Scientist: This site on a bacterial peroxiredoxin sets a water-shy helical patch beside several acidic side chains. How does a nanobody cover one while accommodating the other?

The target sequence is: MANKLFMMLQNTTPSNPHALGAPFFQAAAAATMDYEVEVVLTADAGLLMKKGVAENLRVKEGSPKSVYDFIKDAYDAGVVFKVCTPALELNNFTKDDLIEECSGVVGGAYVVEMVMDDDVKTLSY

The starting nanobody is: EVQLVESGGGLVQPGGSLRLSCTASGMISEYYVMGWYRQAPGNQRELAATITSRGRTRYADSVKGRFTISRDKNTVYLQMNSLKPEDTAVYYCHLLEVLSSGDMDSYWGQGTQVTVSS

The predicted pose of the binder on its target:
């Protein structure tokens, strides 16, 4: 029986604000249901883990909550966030630029290991 | 709107114990996480312990083995044993609700002081 949810965010990017709510809500919901939840952000989605980015984004103009608030809420629910190495390289930032809620940097082999693990369910955005 | 009522803080000698409680008023959703964050002077607020609506616990490394979080209905308890001066902080109860509407609501208590000193 799968006990872990692995989410890969690739198209959940600052250029498409309306897409920035559901992945974090679903991650938080799964965590409150006692699943282990890990979110890996790659490509331009990785910018959401860079200091100064998510706090200035909103899913909808005028919303009282920023995208960073959604990330923080998911983190407080127990969600683990990591970024892929290509996200840093493509977007010209380093691990020192990551928000506190991001626990580290992983490579593409890590993603394959998680996807191929029979005890892990996967979801991609 | 939910309100959180905290109690149980105080002054204690190193090696002593305290038990914090936090009760959420009103109806809370089926899915939530509730627990305690702490803030020492000059530091950022940090997670101490949380428990989900289904019972999964999460602890900061600095308190593992010494603190135990538990819940009974709308009340969470933090049993703090083997207290150290480094545990001195204001402890804030936190509730995060996951709503069927697709929204998440976060609530904070007023904070309770825990002081560990000889």
């Amino acid at each position: 029986m799968a006990n872990k949810l692995f989410m890969m965010l690739q198209n959940t990017t600052p250029s498409n604000p309306h897409a920035l709510g559901a992945p974090f809500f679903q991650a938080a919901a799964a965590a409150t249901m006692d699943y282990e939840v890990e979110v890996v952000l790659t490509a331009d989605a990785g910018l959401l883990m860079k200091k100064g980015v998510a706090e200035n984004l909103r899913v909808k103009e005028g919303s009282p909550k920023s995208v960073y608030d959604f990330i923080k809420d998911a983190y407080d629910a127990g969600v683990v966030f990591k970024v892929c190495t290509p996200a840093l390289e493509l977007n010209n930032f380093t691990k020192d630029d990551l928000i506190e809620e991001c626990s580290g940097v992983v490579g593409g082999a890590y993603v394959v290991e998680m996807v191929m693990d029979d005890d892990v369910k996967t979801l991609s955005y | 709107e939910v309100q959180l009522v905290e109690s149980g803080g105080g002054l204690v000698q190193p090696g002593g114990s305290l038990r914090l409680s936090c009760t959420a008023s009103g109806m809370i959703s089926e899915y939530y996480v509730m627990g305690w964050y702490r803030q020492a002077p000059g530091n950022q607020r940090e997670l101490a312990a949380t428990i989900t609506s289904r019972g999964r616990t999460r602890y900061a490394d600095s308190v593992k083995g010494r603190f135990t979080i538990s819940r009974d209905k709308n009340t969470v308890y933090l049993q703090m044993n083997s207290l150290k001066p480094e545990d001195t902080a204001v402890y804030y109860c936190h509730l995060l609700e996951v709503l069927s509407s697709g929204d998440m609501d976060s609530y904070w208590g007023q904070g309770t002081q825990v002081t560990v000193s000889s």

Colleague: Every structure and outcome here is computed, not measured. Numbering runs sequentially along each chain, without an antibody scheme. Edited residues are always the binder's, and the residues they touch are the target's.

Scientist: What happens with G102D in CDR3, where glycine only grazes the target's Phe25?

Colleague: It is predicted to improve binding and becomes the running best. Asp102 rests against Phe25, and binder Val98 reaches target Thr32. That added packing may outweigh binder Asp103 approaching the target's like-charged Asp73.

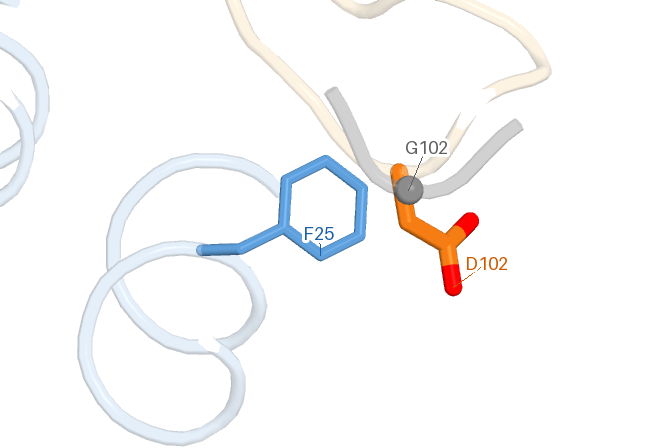
G102D beside target Phe25, with the old side chain gray, the new one orange and target residues blue. The close-ups each come from a single predicted structure, whose polar contacts are dashed; the discussion ignores those that don't recur across predictions.

Scientist: And M104I? Methionine lies against target Phe25, Ala28 and Asp73, its backbone hydrogen-bonded to Lys65.

Colleague: That comes out behind in the prediction and is dropped. No reliable binding arrangement emerges; perhaps branched isoleucine fits poorly with its present neighbours.

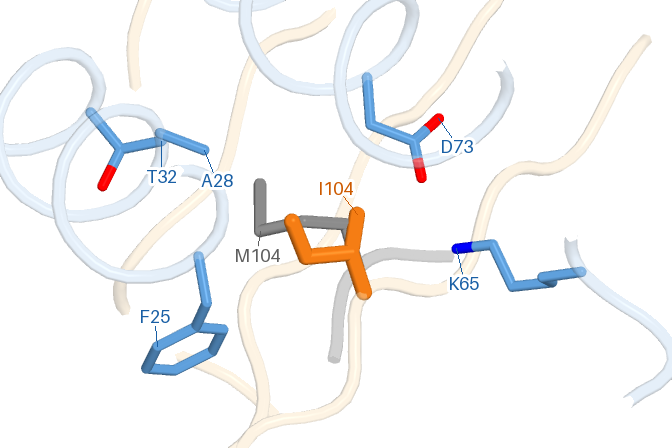
M104I among target Phe25, Ala28, Lys65 and Asp73.

Scientist: Take R58K/L96Q/D102R/D103E. Arg58 touches target Gly78, Leu96 meets Asp73, Asp76 and Ala77, Asp102 meets Phe25, and Asp103 forms a salt bridge with Lys65.

Colleague: The set is predicted to be severely damaging, leaving the placement uncertain. Polar glutamine may suit leucine's packing site badly, but no edit is isolated.

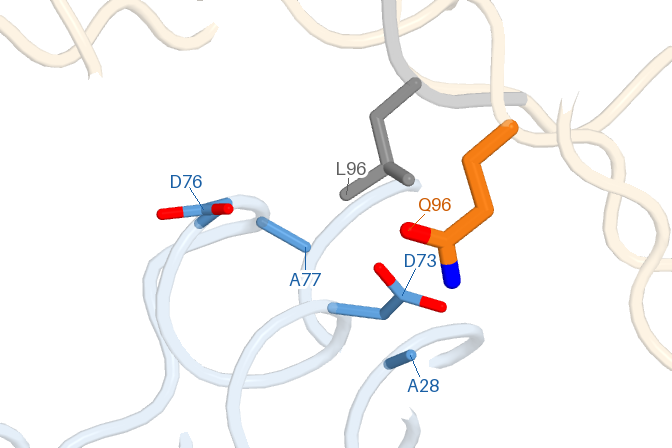
L96Q near target Asp73, Asp76 and Ala77.

Scientist: What about Y31N/L96V/M104I? Tyr31 in CDR1 leans on target Met33, while Leu96 and Met104 cover the helical patch.

Colleague: It is expected to reduce affinity. There are no trustworthy contacts to inspect, though shortening both CDR3 side chains might leave a gap.

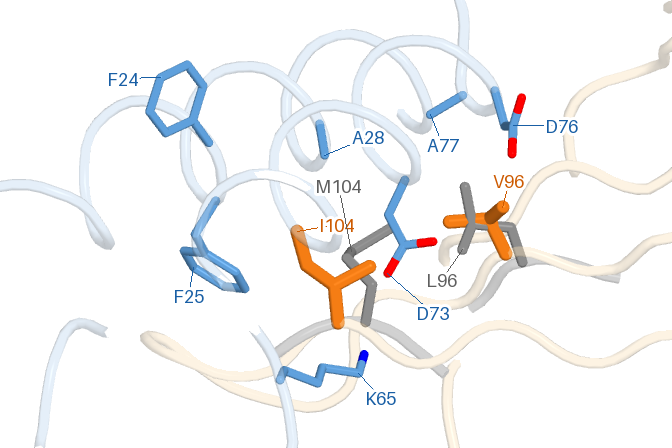
M104I and L96V with target Phe25, Ala28, Asp76 and Ala77.

Scientist: In Y32D/R54H/R58N/D102I, Tyr32 brushes target Thr32, Arg54 lies along Met33 and Asp34, Arg58 meets Gly78, and Asp102 meets Phe25. How does it fare?

Colleague: Far behind in the prediction, without a dependable complex. Removing two CDR2 arginines plausibly weakens attraction to this acidic surface.

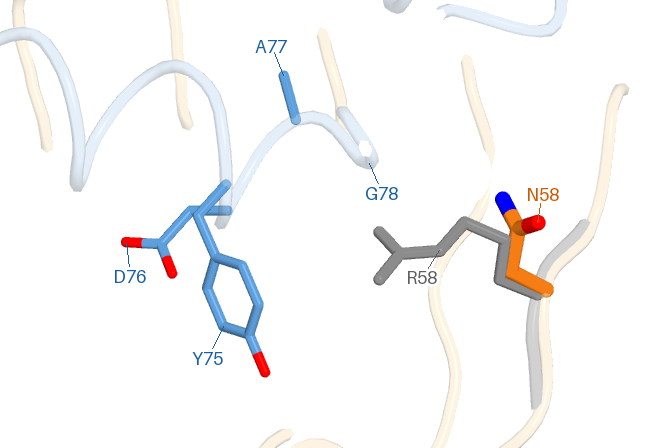
R58N, overlaid on the earlier design's pose, near target Tyr75 and Gly78.

Scientist: And Y31L/E97P/D102G? Tyr31 touches target Met33, Glu97 has no lasting partner, and Asp102 touches Phe25.

Colleague: This is predicted to impair binding. Leu31 keeps Met33 and Pro97 stays unengaged, but Gly102 hardly reaches Phe25, and binder Ser53 loses its hydrogen bond to target Thr32. Undoing G102D probably contributes.

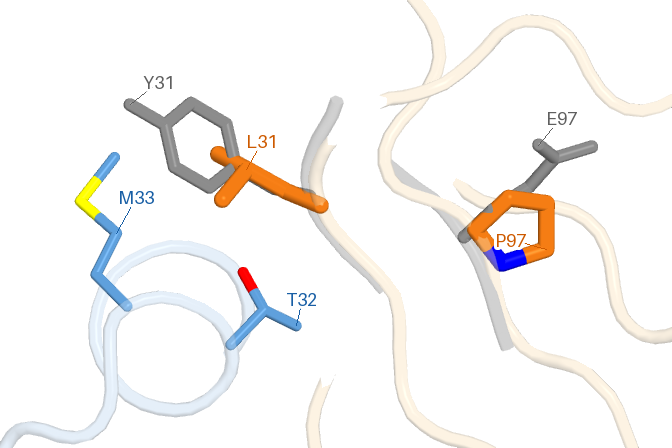
Y31L and E97P with target Thr32 and Met33.

Scientist: Consider Y32L/S53R/R56Q/L99F. Tyr32 and Leu99 skim the target, Ser53 bonds to Thr32's backbone, and Arg56 holds Asp34 while pairing with Glu36.

Colleague: It is expected to reduce affinity sharply. The docking is unresolved, but glutamine cannot form Arg56's salt bridge, and arginine at 53 may crowd the interface.

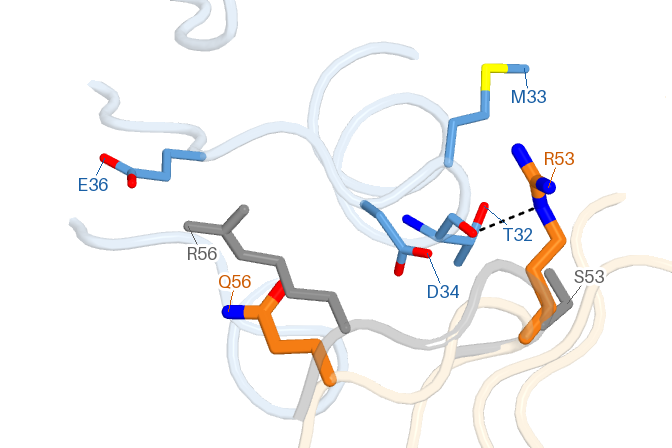
R56Q and S53R beside target Thr32, Asp34 and Glu36.

Scientist: What of Y31F/R56N/D102L? Tyr31 contacts target Met33, Arg56 contacts Asp34 and Glu36, and Asp102 contacts Phe25.

Colleague: It is predicted to be very damaging, with no settled placement. Losing positive charge beside two carboxylates is again a possible cause.

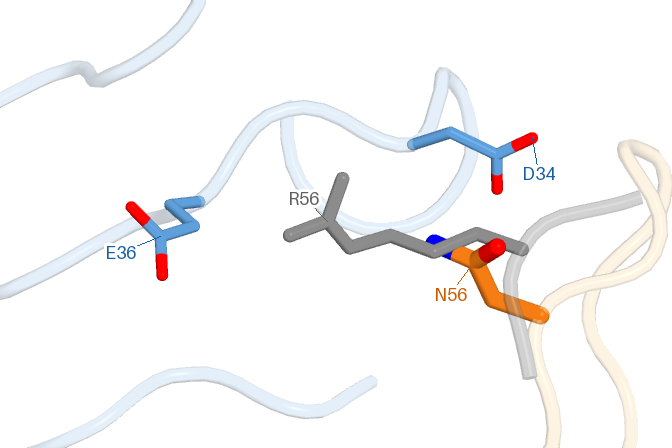
R56N with target Asp34 and Glu36.

Scientist: Then Y32N/L96V/V98L/M104I? Tyr32 grazes target Thr32, Leu96 covers Asp73, Asp76 and Ala77, Val98 covers Phe25, Ala29 and Thr32, and Met104 covers Phe25, Ala28 and Asp73.

Colleague: This comes out far ahead in the prediction and becomes the running best. Asn32 still grazes Thr32, Val96 keeps Asp76 and Ala77, Leu98 keeps Phe25 and Ala29, and Ile104 retains methionine's contacts. Binder Arg56 trades its backbone bond to target Asp34 for a salt bridge. Since L96V and M104I appear in earlier losing designs, the larger Leu98 may compensate for them, though no edit earns individual credit.

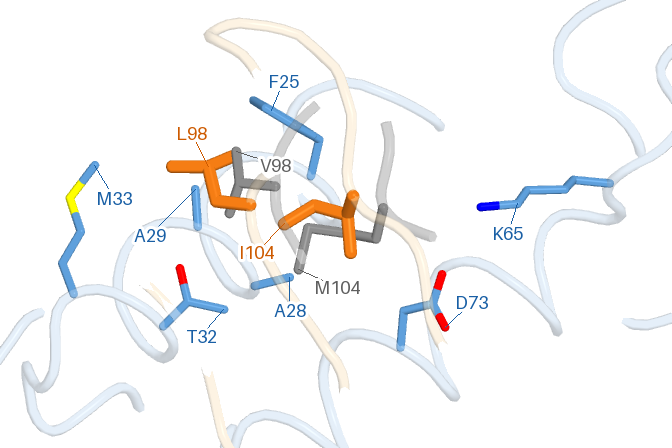
M104I and V98L among target Phe25, Ala28, Ala29 and Asp73.

Scientist: From there, N32Q/I104Y/D105Q? Asn32 and Asp105 lightly touch target Thr32 and Lys65 respectively, while Ile104 sits against Phe25, Ala28 and Asp73.

Colleague: The combination is predicted to impair binding greatly. No convincing complex forms, possibly because tyrosine is too bulky for isoleucine's place.

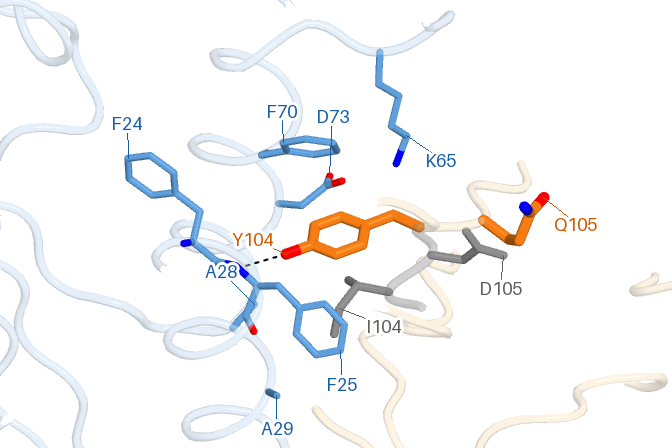
I104Y and D105Q near target Phe25, Ala28, Lys65 and Asp73.

Scientist: How about L98F alone, where leucine rests on target Phe25 and Ala29?

Colleague: It is expected to reduce affinity substantially, and its contacts are uncertain. Both side chains are hydrophobic, so the ring's size or shape is the likely problem.

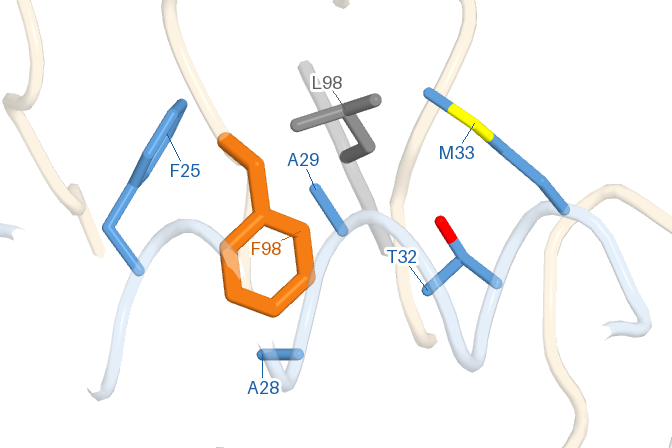
L98F beside target Phe25 and Ala29.

Scientist: And Y31L/R56S/D103A? Tyr31 covers target Thr32 and Met33, Arg56 engages Asp34, Tyr35's backbone and Glu36, and Asp103 skims Phe25.

Colleague: That design falls far behind in the prediction. Leu31 keeps only Met33, and Ala103 remains peripheral. Ser56 hydrogen-bonds to Asp34 but lacks arginine's charge and reach, which may explain much of the loss.

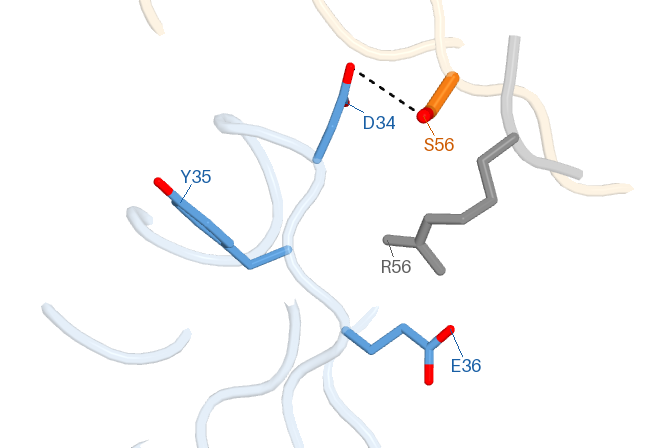
R56S with target Asp34, Tyr35 and Glu36.

Scientist: What about V96L/D102G/D103T/I104L? Val96 meets target Asp76 and Ala77, both binder aspartates brush Phe25, and Ile104 spans Phe25, Ala28 and Asp73.

Colleague: It is predicted to be damaging. The first three positions keep their contacts, but Leu104 retains only Phe25 and loses the backbone bond to target Lys65. Side-chain branching may matter here.

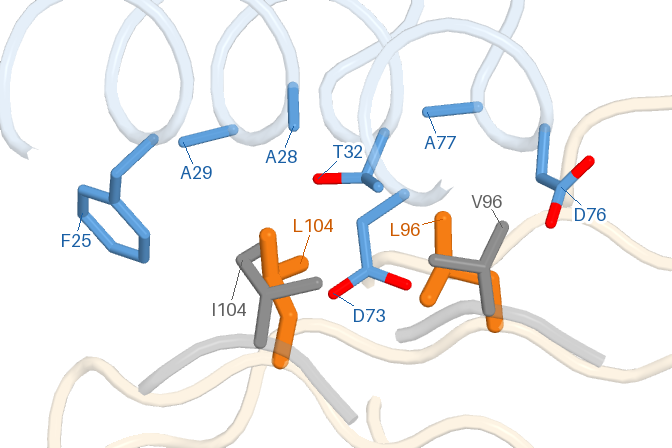
I104L and V96L among target Phe25, Ala28, Asp73, Asp76 and Ala77.

Scientist: And I104N by itself, at that same patch around target Phe25?

Colleague: It is predicted to impair binding severely, with no credible placement. Asparagine is roughly similar in size but polar, suggesting that this spot needs hydrophobic cover.

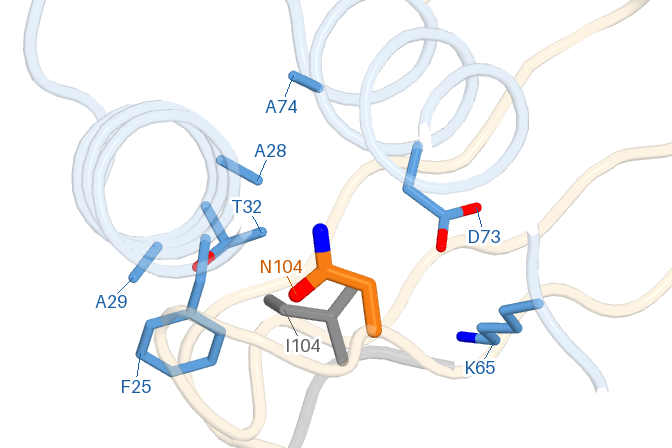
I104N, overlaid on the earlier design's pose, near target Phe25, Ala28 and Asp73.

Scientist: R56L/V96F/L98S changes the salt bridge partner of target Asp34, the valine on Asp76 and Ala77, and the leucine on Phe25 and Ala29. The result?

Colleague: It comes out far behind in the prediction, its geometry unresolved. Lost charge, crowding at 96 and reduced packing at 98 could each contribute.

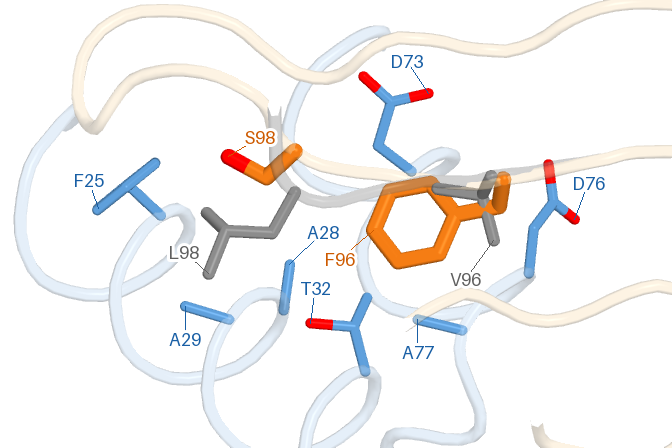
V96F and L98S, overlaid on the earlier design's pose, with target Phe25, Ala29, Asp76 and Ala77.

Scientist: What does N32L do, given that asparagine only brushes target Thr32?

Colleague: It is expected to reduce affinity greatly, and no reliable complex emerges. That faint contact does not explain the result.

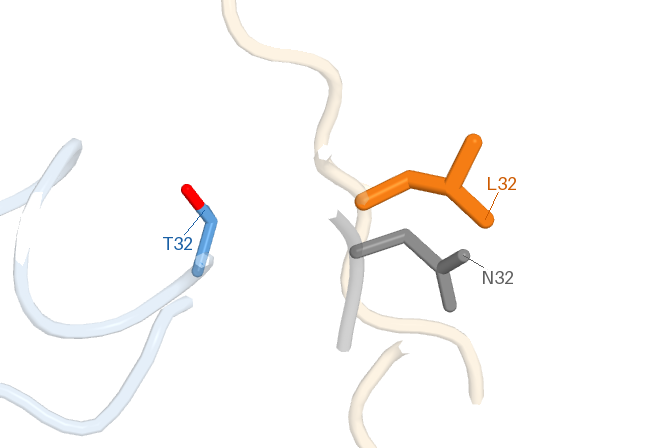
N32L beside target Thr32.

Scientist: And Y31N/D103S/D105G? Tyr31 lies on target Thr32 and Met33, Asp103 skims Phe25, and Asp105 skims Lys65.

Colleague: This is predicted to be advantageous and becomes the running best. Asn31 keeps both contacts, Ser103 stays marginal, and Gly105 has no steady partner. Binder Arg54 gains a hydrogen bond to target Met33's backbone. Shedding two negative charges may help against an acidic site, although the edits are not separated.

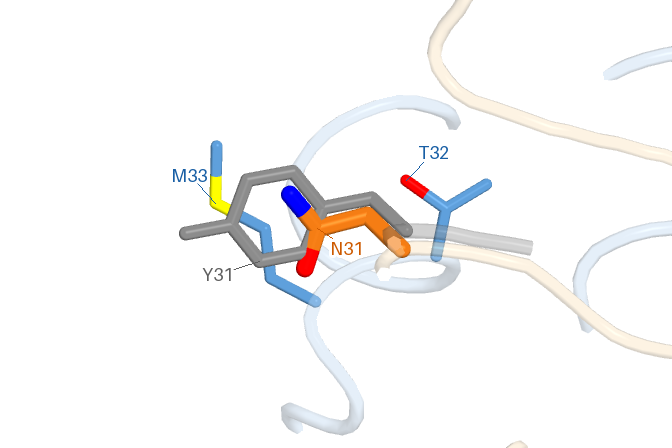
Y31N with target Thr32 and Met33.

Scientist: What about N31Q/V33I/R58K/S101T? Asn31 touches target Thr32 and Met33, Val33 touches Ala77, Arg58 bonds to Tyr75's backbone and meets Gly78, and Ser101 grazes Phe25.

Colleague: Though conservative, these edits are predicted to be highly damaging together. With the placement uncertain, crowding or a lost arginine hydrogen bond is only a guess.

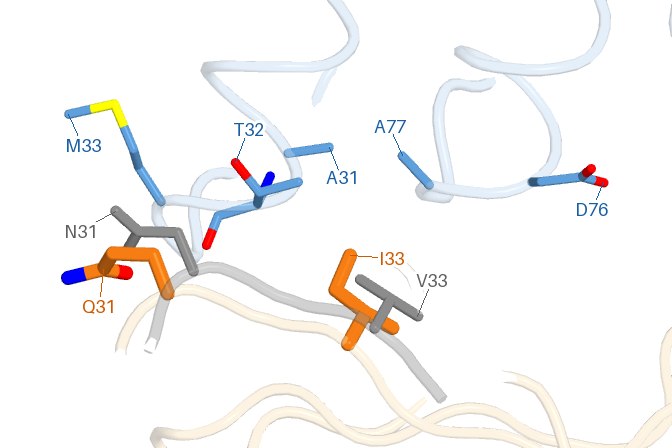
V33I and N31Q near target Thr32, Met33 and Ala77.

Scientist: Which design is best overall?

Colleague: The one carrying Y31N/Y32N/L96V/V98L/G102D/D103S/M104I/D105G, which comes out far ahead of the start in the prediction and has a confidently modelled interface.

Its sequence is: EVQLVESGGGLVQPGGSLRLSCTASGMISENNVMGWYRQAPGNQRELAATITSRGRTRYADSVKGRFTISRDKNTVYLQMNSLKPEDTAVYYCHLVELLSSDSIGSYWGQGTQVTVSS

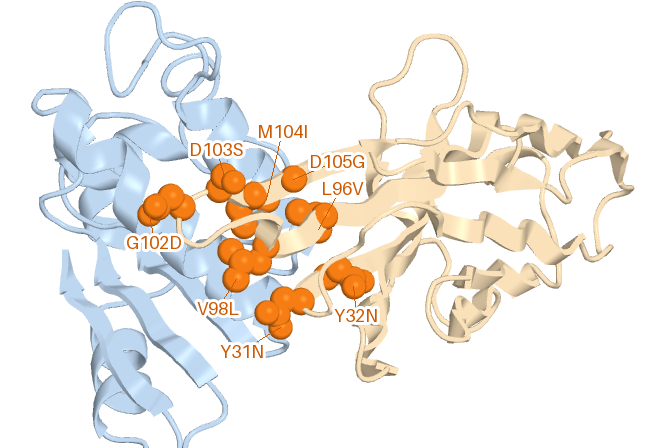
The whole final complex, with the target pale blue, the binder pale orange and side chains that differ from the start as orange spheres.

Scientist: So what does this target want from a binder?

Colleague: The predictions favor aliphatic CDR3 side chains fitted as a group: Val96 on target Asp76 and Ala77, Leu98 on Phe25 and Ala29, and Ile104 on Phe25, Ala28 and Asp73.

They also favor CDR2 arginines. Arg56 pairs with target Asp34, while Arg54, Arg56 and Arg58 hydrogen-bond to the target backbone at Met33, Tyr35 and Tyr75 respectively. Binder Thr52 and Tyr37 offer hydroxyls to target Asp34 and Asp76. Compact CDR1 residues complete the fit, with Asn31 on target Thr32 and Met33, Asn32 bonded backbone to backbone with Thr32, and Val33 on Ala77.

Single edits argue against phenylalanine at binder position 98, asparagine at 104 and leucine at 32. Combined edits suggest, less firmly, keeping the arginines and trimming the acidic side chains at 103 and 105. Packing edits are best judged together, since one that lowers predicted affinity alone can belong to the favored combination.